Edits to a nanobody against Eubacteriales ferredoxin

The target is ferredoxin from Eubacteriales.

Target sequence: MKTLAELAEIREKNKNKIALRHGLNNIRIVVGMGTCGIAAGARDVLGTFVDEINGTDLIETVTVTQSGCMGDCENEPVVQIIMPEKETVTYVHMNADKAKEVVSQHIKGGCPVAEYMKK

Starting nanobody, numbered sequentially along the chain: QVQLVESGGGLVQPGGSLRLSCAASGFTFDDYALYWVRQAPGKGPEWLSHMLSFRPSAKYTDSVKGRFTISRDNAKNTLYLQMNSLKPDDTAVYYCVAIDFGIAIQSYWGQGTQVTVSS

Predicted structure:
């Protein structure tokens, strides 16, 4: 039986591992959550990314976050993919089906989905 | 004061069942990804299951699919993990984790509850 002190130490170690993965080798998916984006379905896009990542081996390497308005309401829902040592890719007019394609082709396959990219 | 408190762990024989509870105080689960995470001795954390407040479905890692069920009770602000068909390999400390979607990711971890599966 682990003591309370031992459990607290394990908990702190796991928090540190999450923080390190967030800043180092993680792929970040950022969903814009401004008022215009929420009206255009940004929550559904966010949820689809989380569902596609979790329950797979991608949970160790991919982090899904949201931001406020990205200053681009005309193109919402807007999604940015940030990979280590690569230029940020910005997708526009996203929806749940497109989010699945981005996970399959870009996140897993390494090939950005040019059709959805901001011009 | 934000707190997550797990309960329901214990000693159980192989093939048995347990239900874990995670009571939240100081916040609601509304804008968080909710997880059950376990850590066996000498191993890294295993992210078992997640649930989102704005979607009805839950997701599971392959090792627990079909045996574990995540659920929530919004009135009690409580997350649950029903664990069936338990195996010795399920022996671990189980944590409830809430992770927001902010750019500077904030995570809240419970203190953990021990589950031991042995004959």
């Amino acid at each position: 039986m682990k003591t309370l002190a031992e459990l607290a130490e394990i908990r702190e170690k796991n928090k540190n591992k999450i923080a390190l993965r967030h800043g180092l080798n993680n792929i970040r998916i950022v969903v814009g959550m401004g008022t215009c984006g929420i009206a255009a379905g940004a929550r559904d896009v966010l949820g689809t990314f989380v569902d596609e990542i979790n329950g797979t081996d991608l949970i160790e390497t991919v982090t899904v976050t949201q931001s406020g308005c990205m200053g681009d309401c005309e193109n919402e829902p807007v999604v940015q993919i940030i990979m280590p040592e690569k230029e940020t890719v910005t997708y526009v007019h996203m929806n749940a089906d497109k989010a699945k394609e981005v996970v399959s082709q870009h996140i897993k396959g390494g090939c950005p989905v040019a059709e959805y990219m901001k011009k | 004061q934000v707190q997550l408190v797990e309960s329901g762990g214990g000693l159980v024989q192989p093939g048995g069942s347990l239900r874990l509870s995670c009571a939240a105080s100081g916040f609601t689960f509304d804008d968080y990804a909710l997880y059950w995470v376990r850590q066996a001795p000498g191993k890294g954390p295993e992210w078992l299951s997640h649930m989102l407040s704005f979607r009805p479905s839950a997701k599971y890692t392959d090792s627990v699919k079909g045996r574990f069920t995540i659920s929530r009770d919004n009135a009690k602000n409580t997350l649950y993990l029903q664990m069936n068909s338990l195996k010795p390999d399920d022996t671990a400390v189980y944590y409830c984790v809430a992770i927001d979607f902010g750019i500077a990711i904030q995570s809240y971890w419970g203190q953990g509850t021990q589950v031991t599966v042995s004959s």

All structures and binding outcomes described here come from computation, and none has been measured.

Mutant 1. Y35Q/L52H/S57A/K59P sharply decreases predicted affinity relative to the parent, the starting nanobody. In the parent, CDR1 Tyr35 hydrogen-bonds to target Asn54, CDR2 Leu52 rests against target Gly47 and Val50, and Ser57 and Lys59 lie beside target Asp51. The mutant has no reliable modelled pose. A polar histidine may suit the nonpolar helix patch poorly, and proline may distort CDR2, but the effects cannot be separated.

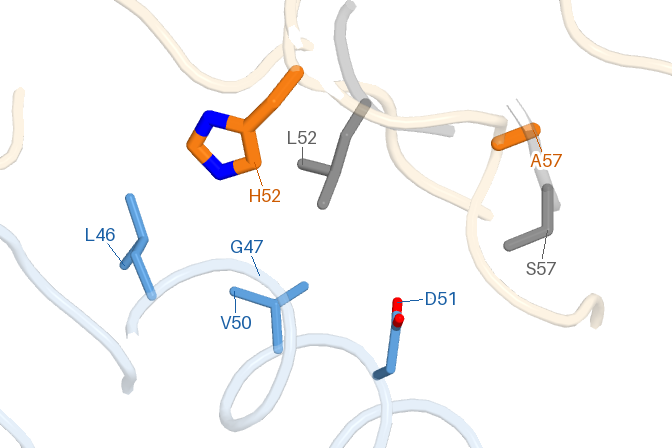
L52H and S57A near target Gly47, Val50 and Asp51, with old side chains in gray, new ones in orange and target residues in blue. In every panel, a dashed line is a polar contact in that particular model; the text counts only contacts that most of the models share.

Mutant 2. The predicted effect of Y35D/L52A/S57T is strongly negative, and the complex is too uncertain to interpret. Aspartate removes the ring that meets target Asn54, while alanine offers less surface than leucine to cover target Gly47 and Val50. Either loss could matter.

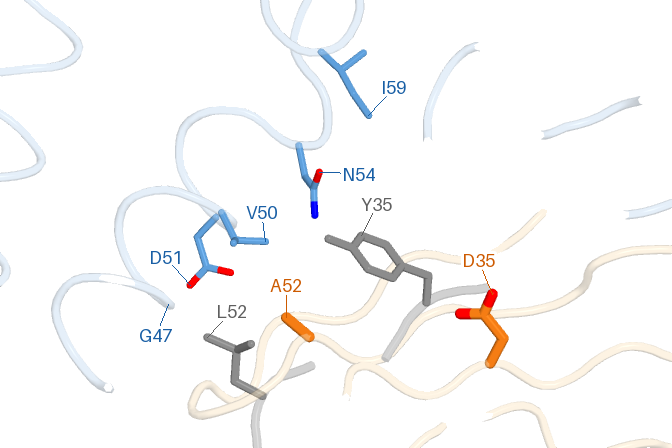
L52A and Y35D with target Gly47, Val50, Asn54 and Ile59.

Mutant 3. L52M leaves predicted affinity essentially unchanged. Methionine covers target Gly47 and Val50 as leucine does, suggesting that this patch accepts either medium-sized hydrophobic side chain. The parent keeps Leu52.

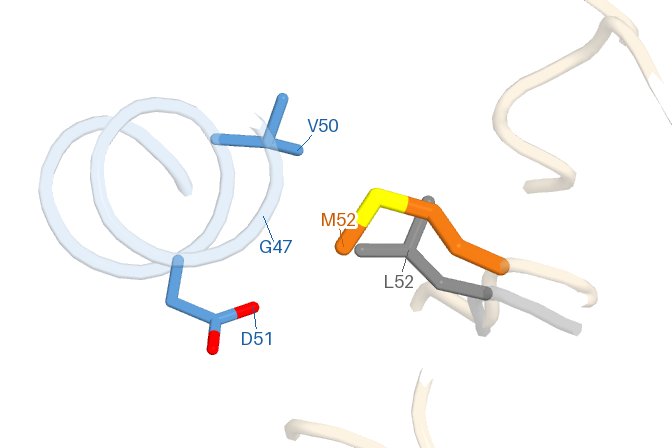
L52M beside target Gly47, Val50 and Asp51.

Mutant 4. H50S/R55G/S57G/F101Q is predicted to diminish binding greatly. In the parent's CDR2, His50 hydrogen-bonds to target Asp51 and Asn54, and Arg55 forms salt bridges with target Asp44 and Asp51. CDR3 Phe101 sits against target Leu46, Val50, Thr65 and Gln66. The edits remove polar and hydrophobic anchors together, which may explain why no dependable pose emerges.

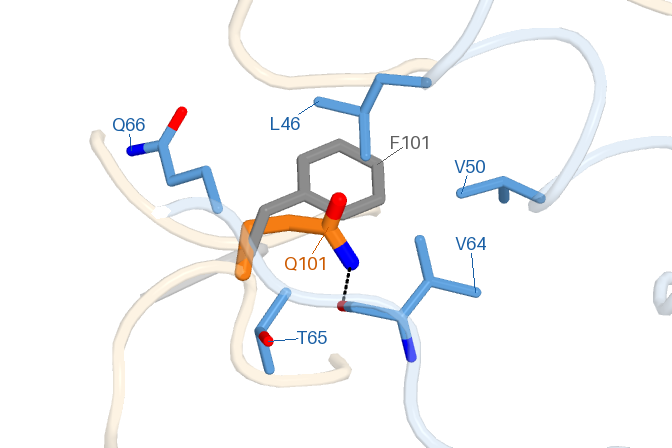
F101Q among target Leu46, Val50, Thr65 and Gln66.

Mutant 5. For I103M, the predicted effect is neutral. CDR3 Ile103 hydrogen-bonds through its backbone to target His22, whereas Met103 touches target Val30 instead. The exchange appears to be an even one, and the edit is not carried forward.

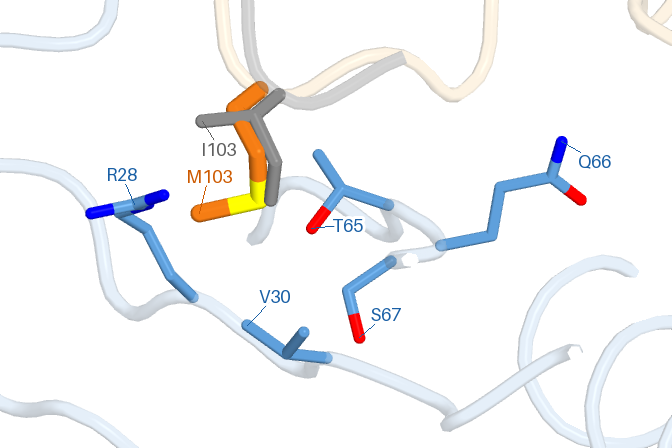
I103M near target Arg28, Val30 and Thr65.

Mutant 6. With H50N/L52R/K59N/I103H, predicted affinity decreases steeply. Arginine brings a charge to the position facing target Gly47 and Val50, and the asparagines shorten side chains that reach target Asp51. His103 alters the residue next to target His22. The mutant cannot be placed reliably, so the contribution of each edit is unknown.

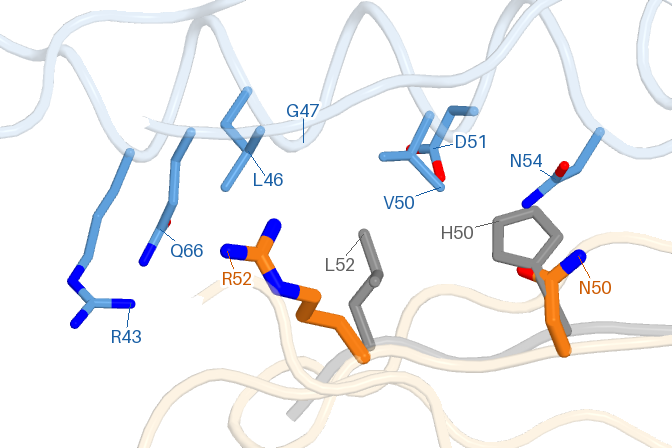
L52R and H50N laid onto the parent's pose, near target Gly47, Val50, Asp51 and Asn54.

Mutant 7. F101Y is predicted to diminish binding. The parent's phenylalanine lies against target Leu46 and Val50 while its backbone pairs with that of target Gln66. Tyrosine adds only a hydroxyl, yet the pose becomes uncertain. The site probably lacks the room or the polar partner that this group needs.

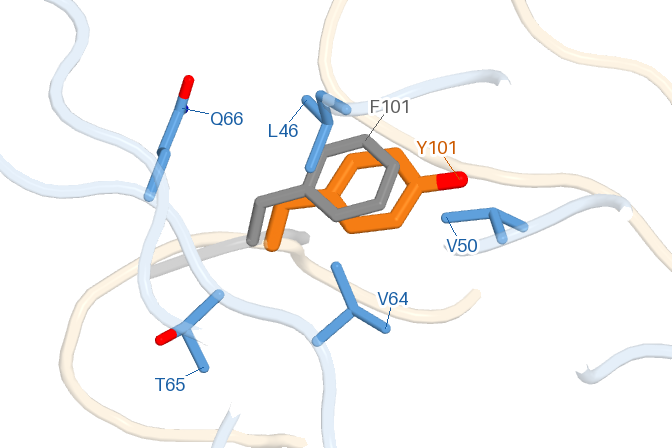
F101Y with target Leu46, Val50, Val64 and Gln66.

Mutant 8. R55N/S57A/I105L/S107Y has a large negative predicted effect. Asparagine lacks the charge that Arg55 presents to target Asp44 and Asp51. In CDR3, leucine reshapes a side chain that touches target His22, Thr63 and Thr65, and tyrosine adds bulk where Ser107 only grazes target Lys15. No trustworthy structure shows which change matters most.

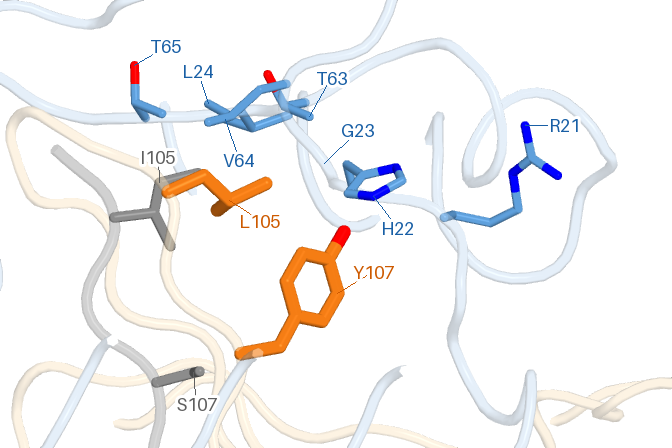
I105L and S107Y near target Arg21, His22, Thr63 and Thr65.

Mutant 9. Predicted affinity decreases for D31S/H50Y/R55K/F101V, whose pose is unresolved. Serine gives up the salt bridge from CDR1 Asp31 to target Arg43, tyrosine enlarges His50, and valine shrinks Phe101. Lysine keeps the charge of Arg55 but may not reproduce its spread of hydrogen bonds along the target helix. The parent is still the starting nanobody.

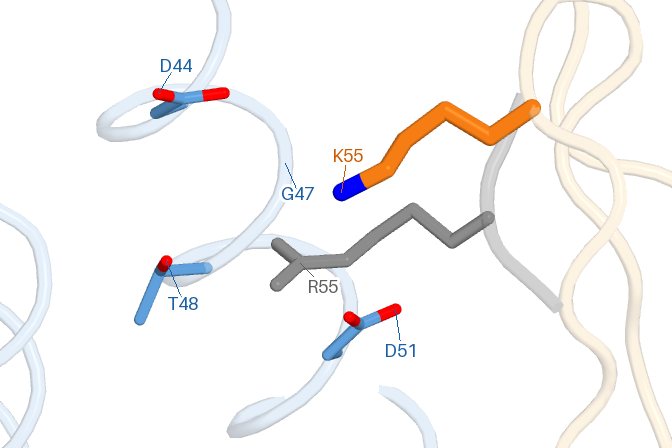
R55K facing target Asp44, Gly47, Thr48 and Asp51.

Mutant 10. Q106Y is predicted to boost binding. CDR3 Gln106 has no persistent contact, whereas Tyr106 lies against Ile18 and Leu20 on a target strand. The binder shifts, and its Ile105 leaves target His22, Thr63 and Thr65. Covering the exposed hydrophobic pair apparently outweighs that loss, and this mutant becomes the parent.

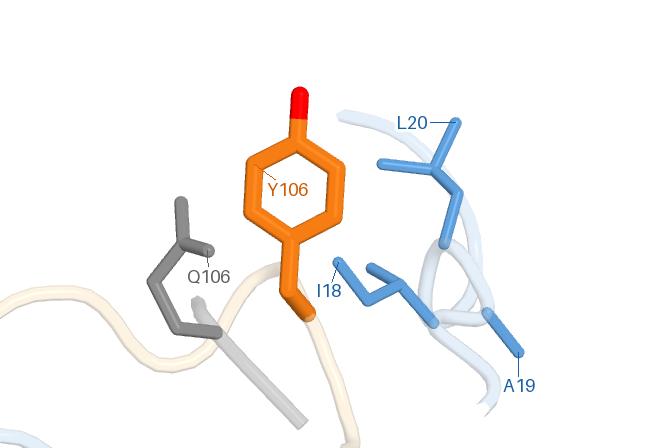
Q106Y beside target Ile18, Ala19 and Leu20, with the old binder laid onto the new pose.

Mutant 11. The predicted effect of F29S/F101L/I103T/I105D is positive. Asp105 retains the backbone hydrogen bond that Ile105 now makes with target Arg21 and adds a salt bridge to target Arg28. Leu101 preserves the contacts with target Leu46 and Val50 and the backbone pairing with Gln66, and gains a backbone hydrogen bond to target Thr65. Thr103 only brushes the target, and position 29 has no steady contact before or after.

Elsewhere, binder Asp31 and Tyr35 regain their bonds to target Arg43 and Asn54, respectively, while His50 loses contact with target Val50. The new charge pair plausibly helps, although no edit is tested alone. All four are carried forward.

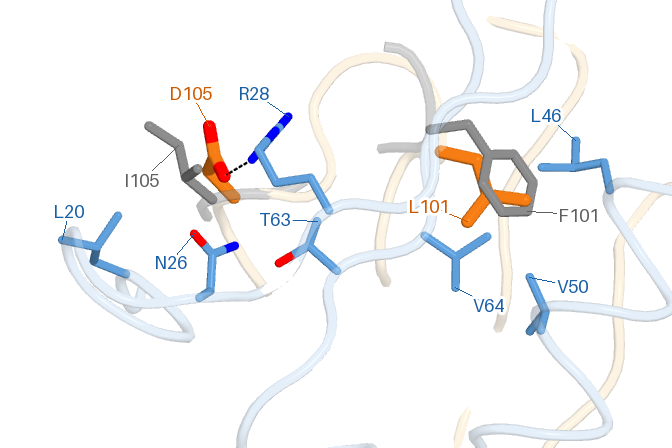
F101L and I105D with target Arg28, Leu46, Val50 and Thr63.

Mutant 12. R55N/I99D/S107M greatly decreases predicted affinity and yields no credible pose. Besides removing the charge of Arg55, it alters CDR3 Ile99, which leans on target Arg21, and Ser107, which now hydrogen-bonds to the backbone of target Ala19. Methionine cannot supply serine's hydroxyl, so both the helix and strand contacts may suffer.

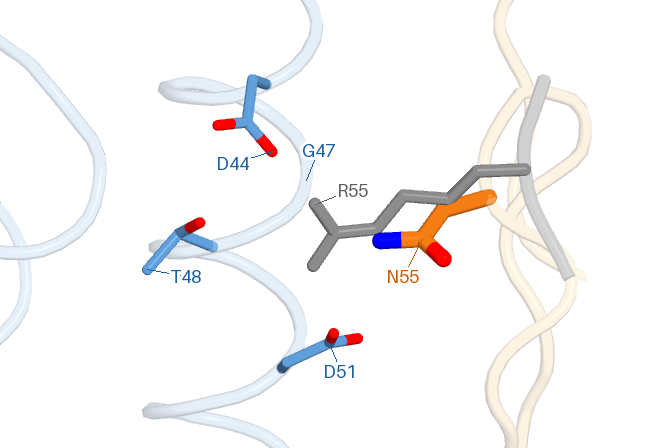
R55N laid onto the parent's pose, by target Asp44, Gly47 and Asp51.

Mutant 13. R55N alone is predicted to diminish binding. Arg55 bridges target Asp44 and Asp51 and hydrogen-bonds to the Gly47 backbone, whereas Asn55 makes no lasting contact. Binder Ser57 also loses its hydrogen bond to target Asp51, and new CDR3 contacts with target Lys17 and Leu20 do not compensate. A short, neutral side chain seems unable to serve this acidic stretch of helix.

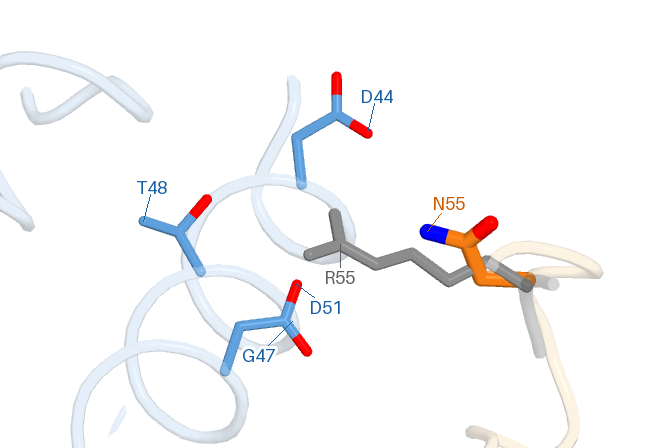
R55N opposite target Asp44, Thr48 and Asp51.

Mutant 14. For F54T/R55Q/Y108D, the predicted effect is strongly negative. The parent's CDR2 Phe54 covers target Arg43, Leu46 and Gly47, and its CDR3 Tyr108 touches target Ile18. Both rings give way to small polar groups as position 55 loses its charge. Together these changes probably account for the lack of a well-defined complex.

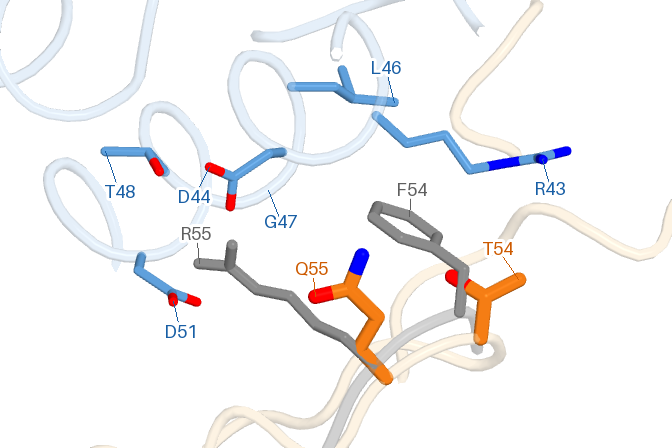
R55Q and F54T laid onto the parent's pose, near target Arg43, Asp44, Leu46 and Asp51.

Mutant 15. Predicted affinity decreases markedly with F54H/R55N/S57N/I99Y. Histidine is more polar than the phenylalanine beside target Leu46, asparagine replaces the serine bonded to target Asp51, and tyrosine adds bulk by target Arg21. The drop exceeds that of R55N alone, so the other edits probably add to the cost, though the pose is too doubtful to show how.

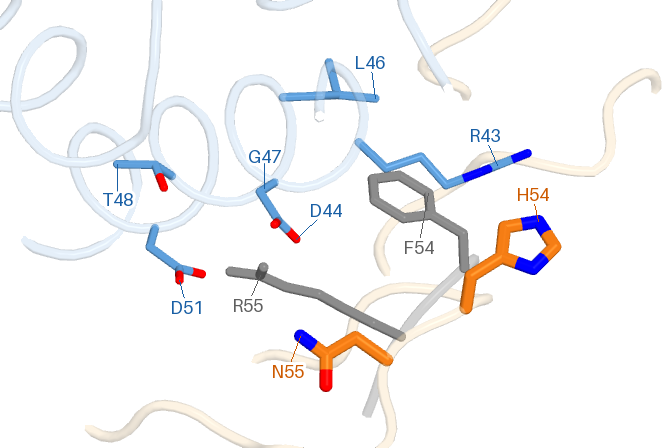
R55N and F54H with target Arg43, Asp44, Leu46 and Asp51.

Mutant 16. A33V/G102E/Y106L increases predicted affinity. In CDR1, Val33 reaches target Val50, with which alanine has no steady contact. In CDR3, Glu102 lies along target Gln66 and hydrogen-bonds to it, where glycine makes only a glancing approach. Leu106 still covers target Ile18 and Leu20, so that contact does not seem to require a ring. The gain belongs to the set as a whole, and this mutant becomes the parent.

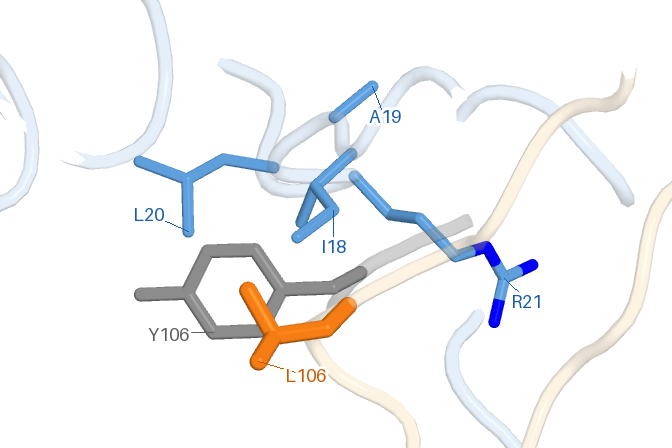
Y106L against target Ile18 and Leu20.

Mutant 17. Y35V is predicted to diminish binding substantially. Tyr35 rests against target Asn54 and Ile59, and valine reaches neither. Binder His50 also loses its contact with target Asp51 and its hydrogen bond to Asn54, and binder Asp105 loses its backbone bond to target Arg21. The large ring may therefore steady the interface beyond its own contacts.

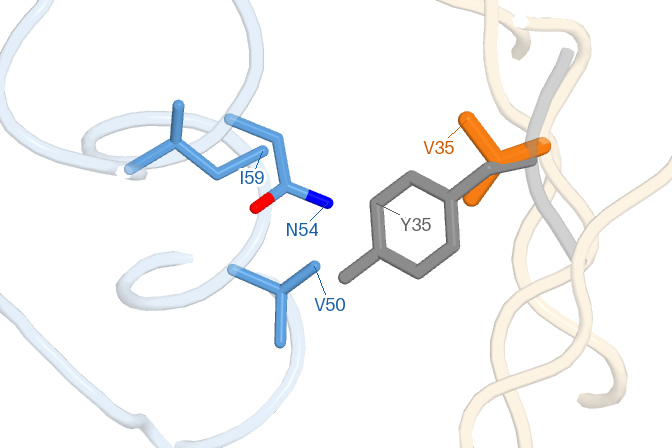
Y35V near target Val50, Asn54 and Ile59.

Mutant 18. V33Y/L52M/Y108W has a strongly negative predicted effect. Tyr33 and Met52 still touch target Val50, and Trp108 still touches target Ile18, but binder His50 loses contact with target Asp51 and Leu101 with target Val50. L52M is neutral in the starting nanobody, which casts suspicion on the larger rings. Crowding around target Val50 is possible, but the contacts do not fully explain a drop this large.

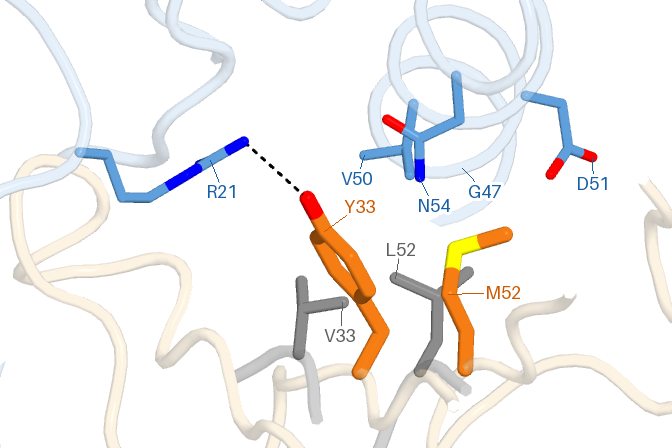
L52M and V33Y around target Gly47, Val50 and Asp51.

The best design is mutant 16, whose predicted affinity is far above that of the start and whose interface is modelled with confidence. It carries F29S/A33V/F101L/G102E/I103T/I105D/Q106L.

Final sequence: QVQLVESGGGLVQPGGSLRLSCAASGFTSDDYVLYWVRQAPGKGPEWLSHMLSFRPSAKYTDSVKGRFTISRDNAKNTLYLQMNSLKPDDTAVYYCVAIDLETADLSYWGQGTQVTVSS

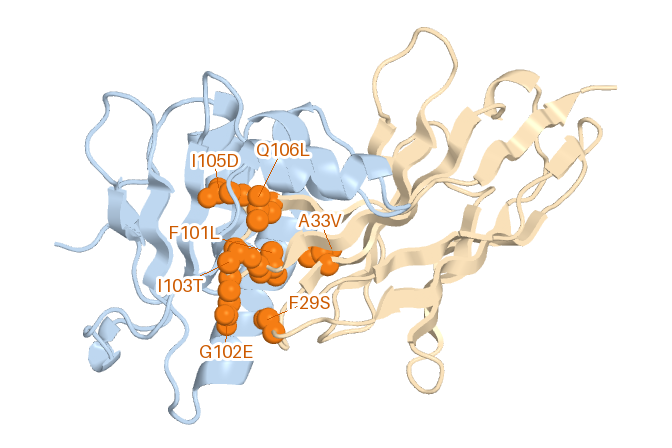
The whole final complex, with the target in pale blue, the binder in pale orange and side chains that differ from the start as orange spheres.

The predictions favor a binder that engages both the target helix bearing Asp44 to Asp51 and the strands bearing Ile18 and Gln66. On the helix side, they favor arginine at binder position 55 for target Asp44 and Asp51, and a large ring such as tyrosine at 35 for target Asn54 and Ile59. Hydrophobic binder residues cover target Leu46, Gly47 and Val50: valine at 33, leucine or methionine at 52, phenylalanine at 54, and leucine or phenylalanine at 101. Binder His50 supplies hydrogen bonds to target Asp51 and Asn54.

On the strands, the predictions favor a hydrophobic residue at 106 over target Ile18 and Leu20, with CDR3 backbone bonds to target Ala19, Arg21 and Gln66. Binder Asp31, Glu102 and Asp105 pair with target Arg43, Gln66 and Arg28, respectively, though their individual value is untested. The clearest changes to avoid are a short, neutral residue at 55, a small one at 35 and an added hydroxyl on Phe101. Polar residues at 52 or 54 and larger rings at 33 or 108 are also disfavored, but only on the evidence of combined edits.